How does a small protein grip the face of a β-sheet, where greasy side chains lie among serines, histidines and charged groups? It must cover the nonpolar surface while compensating any polar group it takes away from water. That is the problem posed by our target, a DUF4440 domain-containing protein from Bacteroidota.

Target sequence: MNNKEKVITALVSFCNNIEKWFTGEGEQDMLYQEIVSGFSPDFKMITGDGDAVSFYMFSEWLPTVYGKFPSRLVILEDIEVQYSGKHGLATYTEIQTTEEETTRRASSAIFLLTEEKALWFHLIESWI

Starting minibinder, 78 residues: MKTIEEIAAENGIEAKVKTEKEVDDDEDEVEIEIEFTVPEGVDEATAIQNILKQAFIAVILGSDALLKLTTRIYKKSR

A model of the two together, with the target as the first chain:
């Protein structure tokens, strides 16, 4: 798998798994481990509201939302990928919909490239 | 080659950048801290993505250094 493919796989895999997480699909403990294994322990993100979220905070947040949004869909659009030997950058639009609302965010994600896969390392979200 | 500050200004955003490079026998490391100040009326969503795509080319491509990136975003309000 080349470095571009590693980044795209990390994006799509997370999108699918977080959607399953929100809807409560699948076995919770296995899905939790699958999700968190995609992240560097040094991962940090900046939310659309400007708040900093560490990997630890993200990993503690996940159990609070398992199955809480049974109709939520997570859709990625306009994915663009750049990469080097050690890093990948993806920019994209993330759309989350429920029956009652839709949110949109422009995202910029930096990944660490390992021999096997891309790990989420930094994420900046801006509300659209 | 443009700096991150110049790239941000082209997208209507002020950036304050601190860069530290550590050279070591095993691996070079570059730490970059960026504080973005977003004026009212600027489309932050498009601007941040454009800045990071251009900065990735200007700073990351062709480097063997390990990147550590920290960002902060401040919005000016009225």
């Amino acid at each position: 798998m080349n470095n571009k493919e590693k980044v795209i796989t990390a994006l799509v895999s997370f999108c699918n798994n977080i959607e399953k997480w929100f809807t409560g699909e699948g076995e919770q403990d296995m899905l939790y481990q699958e999700i968190v294994s995609g992240f560097s322990p040094d991962f940090k993100m900046i939310t659309g509201d400007g708040d900093a979220v560490s990997f630890y905070m993200f990993s503690e947040w996940l159990p609070t939302v398992y199955g809480k949004f049974p109709s939520r869909l997570v859709i990625l659009e306009d994915i663009e990928v750049q990469y080097s030997g050690k890093h990948g950058l993806a920019t994209y639009t993330e759309i989350q919909t429920t029956e009652e609302e839709t949110t949109r965010r422009a995202s910029s994600a930096i990944f660490l490239l390992t021999e096997e896969k891309a790990l989420w390392f930094h994420l900046i979200e801006s509300w659209i | 080659m443009k700096t991150i500050e110049e790239i941000a200004a082209e997208n209507g955003i002020e950036a304050k950048v601190k860069t530290e490079k550590e050279v070591d026998d095993d691996e070079d490391e570059v730490e970059i801290e960026i504080e973005f100040t977003v004026p009212e009326g600027v489309d932050e969503a498009t601007a941040i993505q454009n800045i990071l795509k251009q900065a990735f080319i200007a700073v990351i491509l062709g480097s063997d250094a390990l990147l550590k990136l920290t960002t902060r975003i401040y919005k000016k309000s009225r």

The binder meets the target mainly through its second helix, its third strand and the loop between them. Nothing here is measured: structures and binding outcomes alike are computational predictions. Each candidate carries mutations in the binder and is compared with the baseline, the best design so far.

Is the binder predicted to bind better with Ala45Leu + Lys68Arg?

Result: No, far worse. Helix residue Ala45 only grazes the target around Ala106 and Ser126, while strand residue Lys68 rests on target Phe121. The candidate has no reliable modelled placement. Leucine may crowd the helix, but the two mutations cannot be separated.

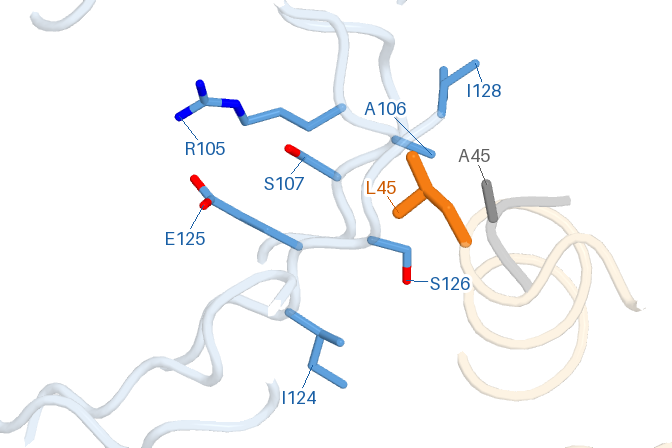
Ala45Leu is overlaid on the baseline pose near target Ala106, Ser126 and Ile128, with the old side chain gray, the new one orange and target residues blue. Throughout, dashed lines are the polar contacts of just the one model drawn; the text counts only contacts that most of the models share.

Is Phe56Ile + Leu66Asn a predicted upgrade?

Result: No, more of a sidegrade, and the baseline stays. On the helix, Phe56 covers target Gln82, Tyr83, His87, Gly88 and Leu89, whereas isoleucine reaches Leu89 and Ile110. On the strand, Asn66 turns a glancing contact into a hydrogen bond with target Lys86. A loss and a gain may be cancelling.

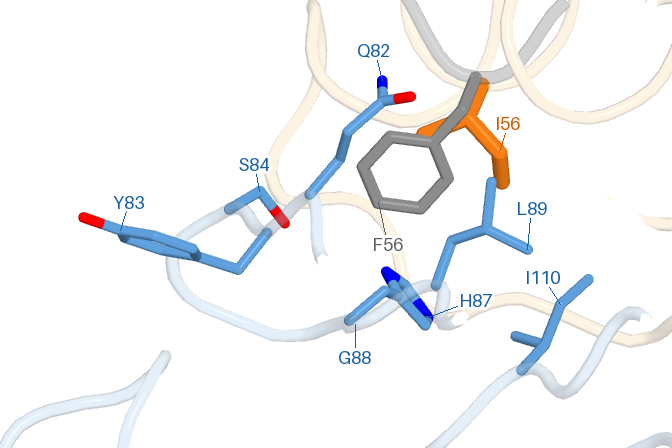
Phe56Ile is shown with target Tyr83, His87, Leu89 and Ile110.

True or false: with Leu69Phe, predicted binding falls below the baseline's.

Result: False; it is predicted to bind better, and becomes the baseline. Strand residue Leu69 touches target Ile110 and His122, while phenylalanine keeps only Ile110. The ring may fit that nonpolar spot well, but the contacts do not explain the gain.

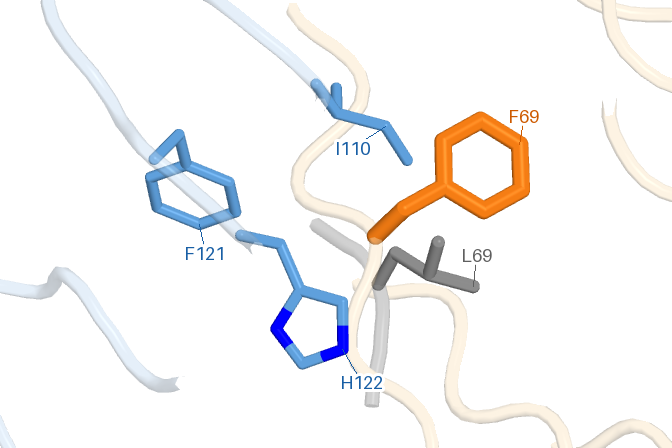
Leu69Phe appears beside target Ile110, Phe121 and His122.

For modelled binding, is Gln49Val an upgrade or a downgrade?

Result: A large downgrade. From the helix, Gln49 lies against target Thr91 and Ala106 and hydrogen-bonds to the backbone of Tyr92 and Ser107. Valine retains only the Thr91 contact. Short and nonpolar, it cannot replace the amide's bonds, which probably explains the loss.

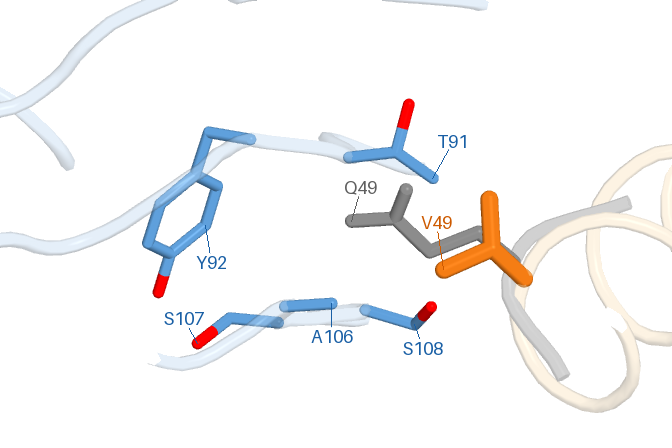
Gln49Val is shown with target Thr91, Tyr92, Ala106 and Ser107.

How should Phe56Tyr + Lys68Arg rank in predicted binding?

Result: Below the baseline. Tyrosine keeps the ring's contacts and adds hydrogen bonds to the backbone of target Ser84 and His87. Arginine, like the baseline's lysine, pairs with target Asp42 and touches Phe121. However, binder Ile48 and Lys53 lose packing, so the new bonds may come at the expense of the helix's fit.

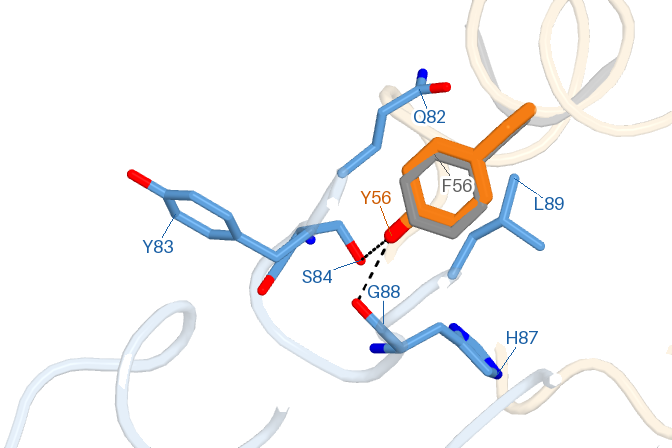
Phe56Tyr appears among target Tyr83, Ser84, His87 and Leu89.

How is Gln49His + Ala65Gln expected to fare?

Result: It fares worse. Histidine hydrogen-bonds to target Ala106, Ser108 and Ser126, but gives up glutamine's backbone bonds to Tyr92 and Ser107. Binder loop position 65 hardly meets the target either way. This suggests that hydrogen-bond partners here are not interchangeable.

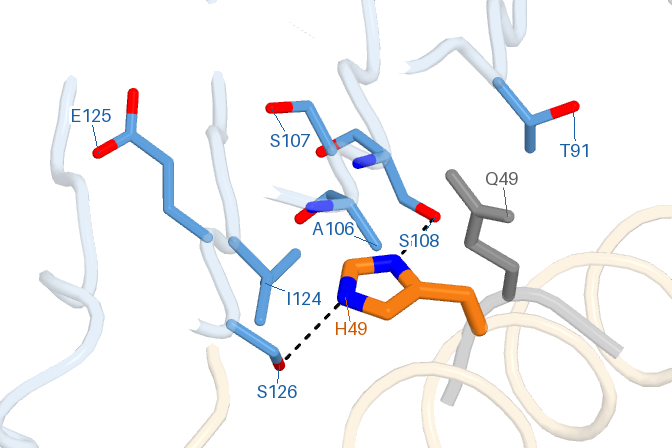
Gln49His is drawn with target Ala106, Ser107, Ser108 and Ser126.

Does predicted binding improve with Gln49Met + Lys53Gln?

Result: No, it worsens. Methionine lies along the sheet without the amide's backbone bonds. On the same helix, Gln53 bonds to target Ser108 but lacks the charge for lysine's salt bridge to target Glu80. The binder shifts position, and either mutation could be responsible.

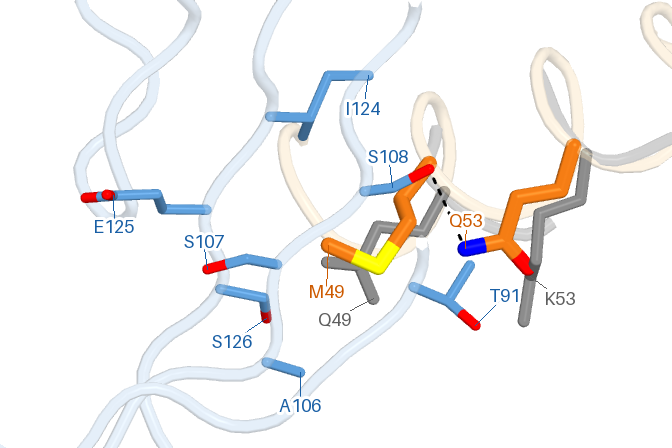
Gln49Met + Lys53Gln is shown near target Thr91, Ser108 and Ile124, with the old binder overlaid on the new pose.

Is Leu61Gln + Lys75His a computed upgrade?

Result: Yes, an upgrade, and both mutations join the baseline. In the loop, leucine's contact with target Ser84 gives way to a glutamine hydrogen bond with the backbone of Tyr83. On the strand, His75 loses lysine's bond to the backbone of target Gly48. The new loop bond is a plausible cause, though neither mutation is tested alone.

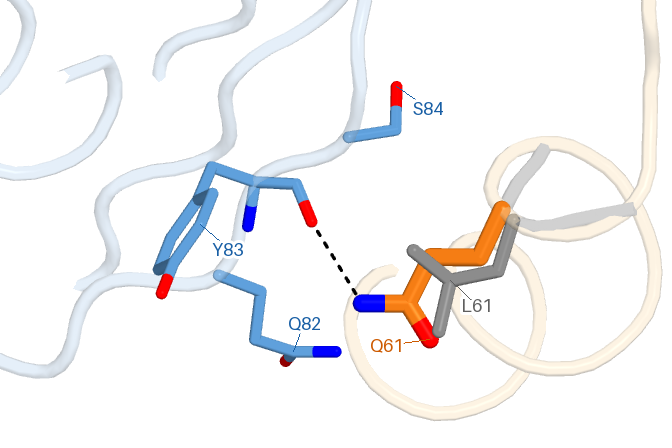
Leu61Gln appears beside target Gln82, Tyr83 and Ser84.

True or false: with Glu44Lys + Phe56Trp, the binder is expected to bind less well than the baseline.

Result: True, far less well. Helix position 44 trades its hydrogen bond to target Ser126 for one to the backbone of target Gly48. Tryptophan touches the same residues as phenylalanine, but binder Lys53 and Ile60 lose contacts. Extra bulk, reversed charge or both may unsettle the helix.

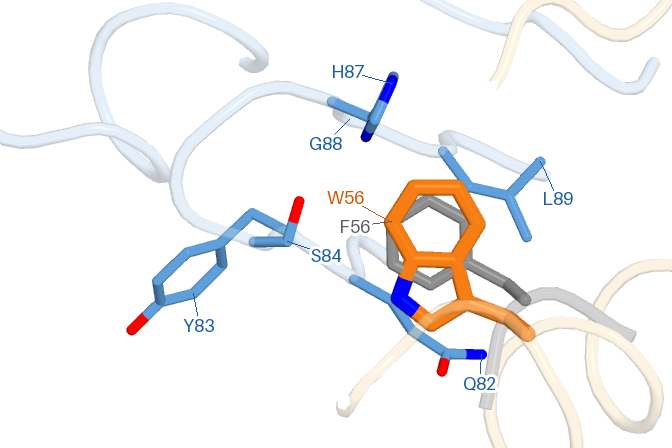
Phe56Trp is shown among target Gln82, Tyr83, His87 and Leu89.

Is Phe56Leu + Gln61Phe an upgrade or a downgrade in predicted binding?

Result: A downgrade. Leu56, like the earlier isoleucine, reaches only target Leu89 and Ile110. Phe61 covers much of the vacated patch but cannot make glutamine's bond to target Tyr83. A ring supplied by the loop apparently does not make up for these losses.

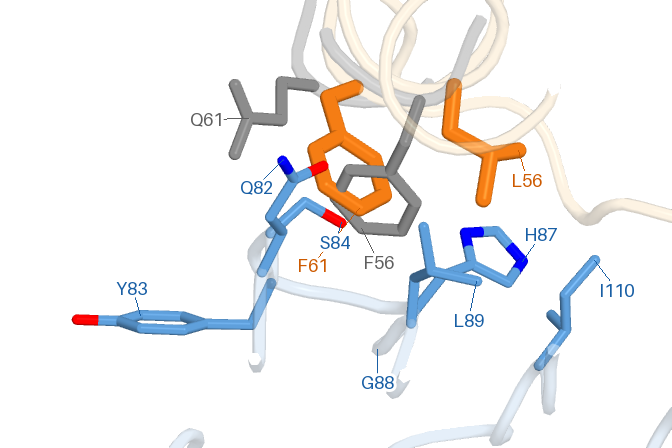
Phe56Leu + Gln61Phe is drawn with target Tyr83, His87, Leu89 and Ile110.

Where should Leu67Asn + Phe69Glu rank in modelled binding?

Result: Far below the baseline. These strand positions ordinarily rest on target His87 and Ile110, respectively. No dependable bound structure emerges for the candidate, so its contacts are unknown. Burying an amide and a charge in place of hydrophobic groups is probably costly.

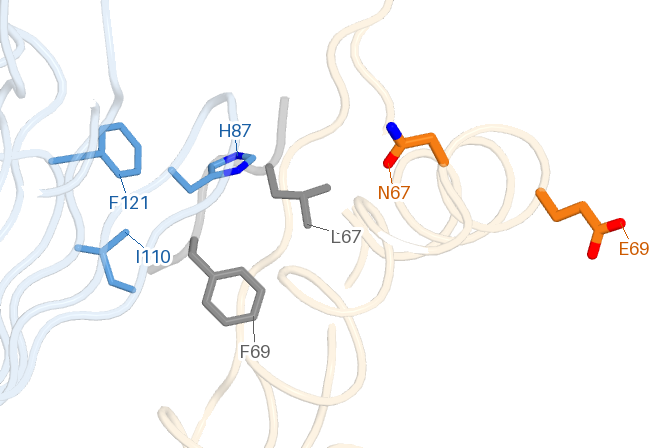
Leu67Asn + Phe69Glu is overlaid on the baseline pose beside target His87, Ile110 and Phe121.

Briefly, how does Ala45Leu + Thr71His fare in the predictions?

Result: It fares much worse. Strand residue Thr71 hydrogen-bonds to target His122 through both backbone and side chain, an arrangement a larger residue might disturb. The candidate cannot be placed with confidence. That happens in both pairs containing Ala45Leu, which casts suspicion on that mutation without isolating it.

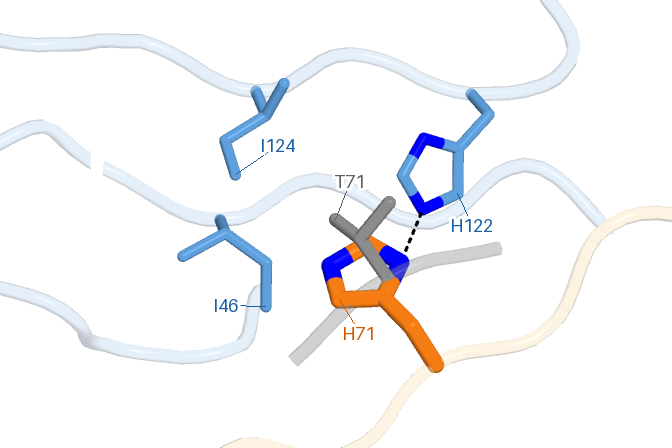
Thr71His appears with target Ile46, His122 and Ile124.

Is the binder expected to bind better with Gln49Val + Ile57Trp?

Result: No, far worse. Valine again forfeits the backbone bonds to target Tyr92 and Ser107. Helix residue Ile57 sits against target Gln82, which tryptophan only brushes. Since Gln49Val alone is very damaging, we learn little about the tryptophan.

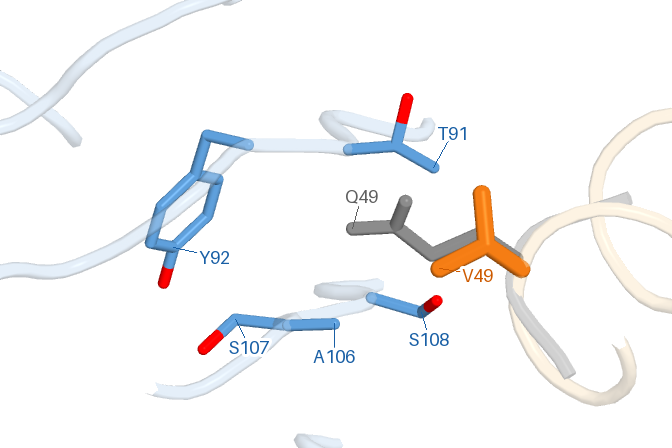
Gln49Val is drawn beside target Thr91, Tyr92 and Ser107.

Is Glu33Ser + Glu44Asp a predicted upgrade?

Result: No, a downgrade. Position 33, on the binder's second strand, loses a faint contact with target Lys44. Binder Asp44 keeps the hydrogen bond to target Ser126 but no longer nestles against it. Glutamate's extra methylene may matter, as may the charge removed at 33.

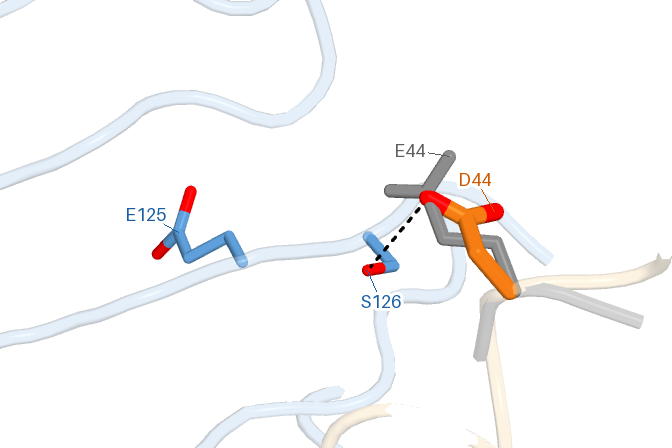
Glu44Asp is shown with target Glu125 and Ser126.

True or false: with Ile60Val, predicted binding falls short of the baseline's.

Result: False; it is predicted to bind about as well, and the baseline keeps isoleucine. At the helix's end, both side chains lean on target His87, so a smaller branched hydrophobe seems sufficient.

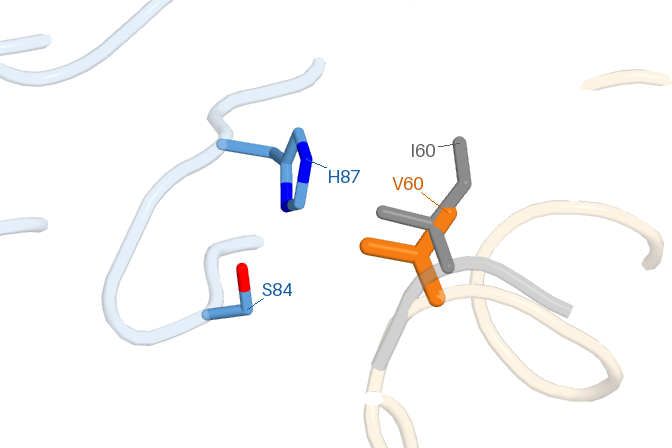
Ile60Val appears beside target Ser84 and His87.

For computed binding, is Leu66Asn + Phe69Leu an upgrade or a downgrade?

Result: An upgrade, and the new baseline. Asn66 again hydrogen-bonds to target Lys86, which leucine scarcely reaches. The restored Leu69 touches target His122 instead of Ile110, and binder Leu52 regains packing on target Ser108 and Ile124. Because phenylalanine beats leucine in the earlier comparison, Asn66 is the likelier contributor, but the surrounding sequence now differs.

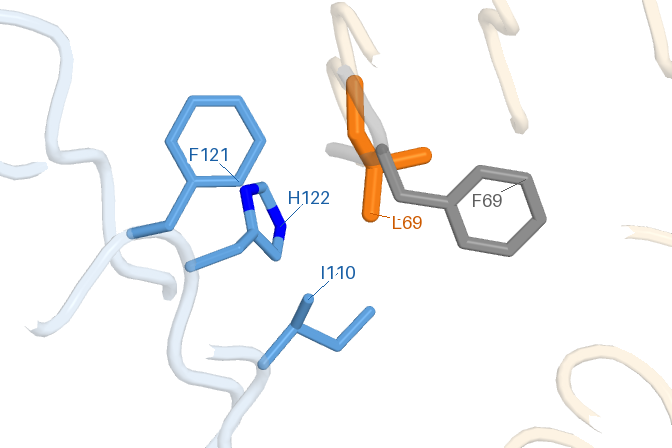
Phe69Leu is drawn with target Ile110, Phe121 and His122.

How should Ile48Thr + Gln61Asn rank in expected binding?

Result: Far below the baseline. Helix residue Ile48 presses on target Ile124, which the smaller, polar threonine only skims. Asparagine, one methylene shorter than glutamine, loses the bond to target Tyr83. Both side chains seem to fall short of their partners.

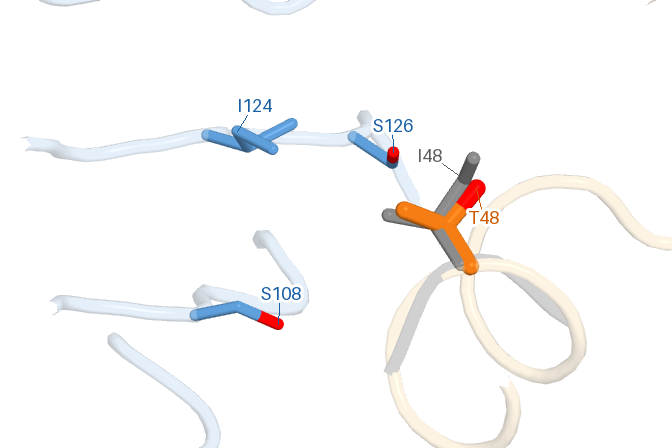
Ile48Thr is shown near target Ser108, Ile124 and Ser126.

In short, how is Ile60His predicted to fare?

Result: It fares much worse. Histidine leaves target His87 to hydrogen-bond with Ser84, while binder Gln61 loses its bond to target Tyr83 and binder Leu52 loses its packing. Given that valine is tolerated, this position appears to suit a compact hydrophobe.

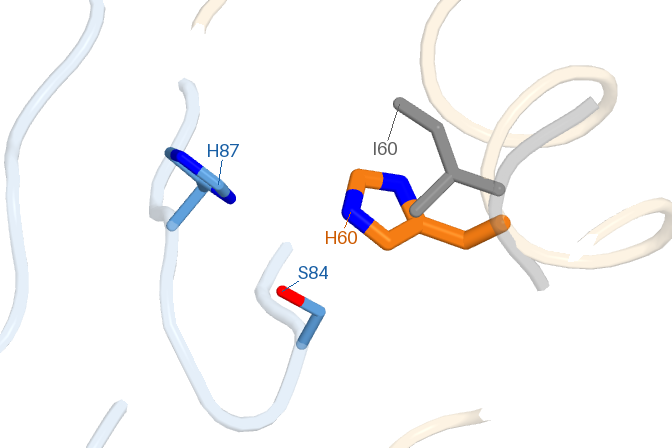
Ile60His is shown near target Ser84 and His87, with the old binder overlaid on the new pose.

The best design overall carries Leu61Gln + Leu66Asn + Lys75His, with position 69 back at leucine. It is predicted to bind far better than the starting design, and its interface is modelled with confidence.

Final sequence: MKTIEEIAAENGIEAKVKTEKEVDDDEDEVEIEIEFTVPEGVDEATAIQNILKQAFIAVIQGSDANLKLTTRIYHKSR

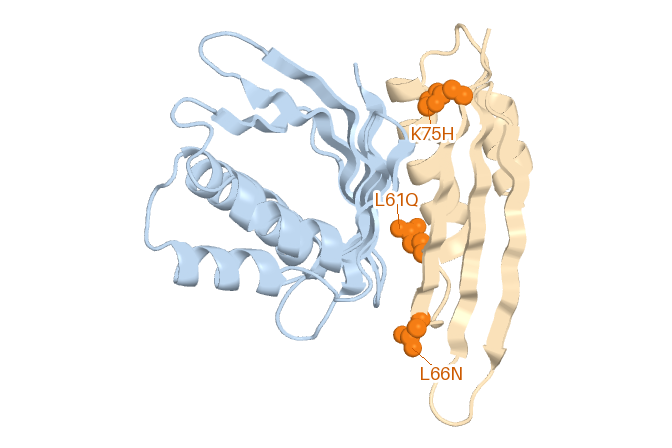
The whole final complex shows the target in pale blue and the binder in pale orange, with side chains that differ from the start as orange spheres.

So what does this target want from a binder? On the helix, the predictions most clearly favor glutamine at 49, bonding to the backbone of target Tyr92 and Ser107, and isoleucine or valine at 60, against target His87. With less certainty, since the evidence comes from paired mutations, they favor Glu44 by target Ser126, a small Ala45, hydrophobic Ile48 on target Ile124, positive Lys53 opposite target Glu80, and Phe56 across the patch around target His87.

In the loop and strand, they favor amides that reach polar partners, Gln61 to target Tyr83 and Asn66 to target Lys86, along with hydrophobes at 67 and 69 and Thr71 beside target His122. They argue against replacing Gln49 or putting histidine at 60 and, more tentatively, against added bulk at 45 or 56 and polar groups at 48, 67 or 69. A new hydrogen bond looks most promising when it leaves the helix's existing anchors in place.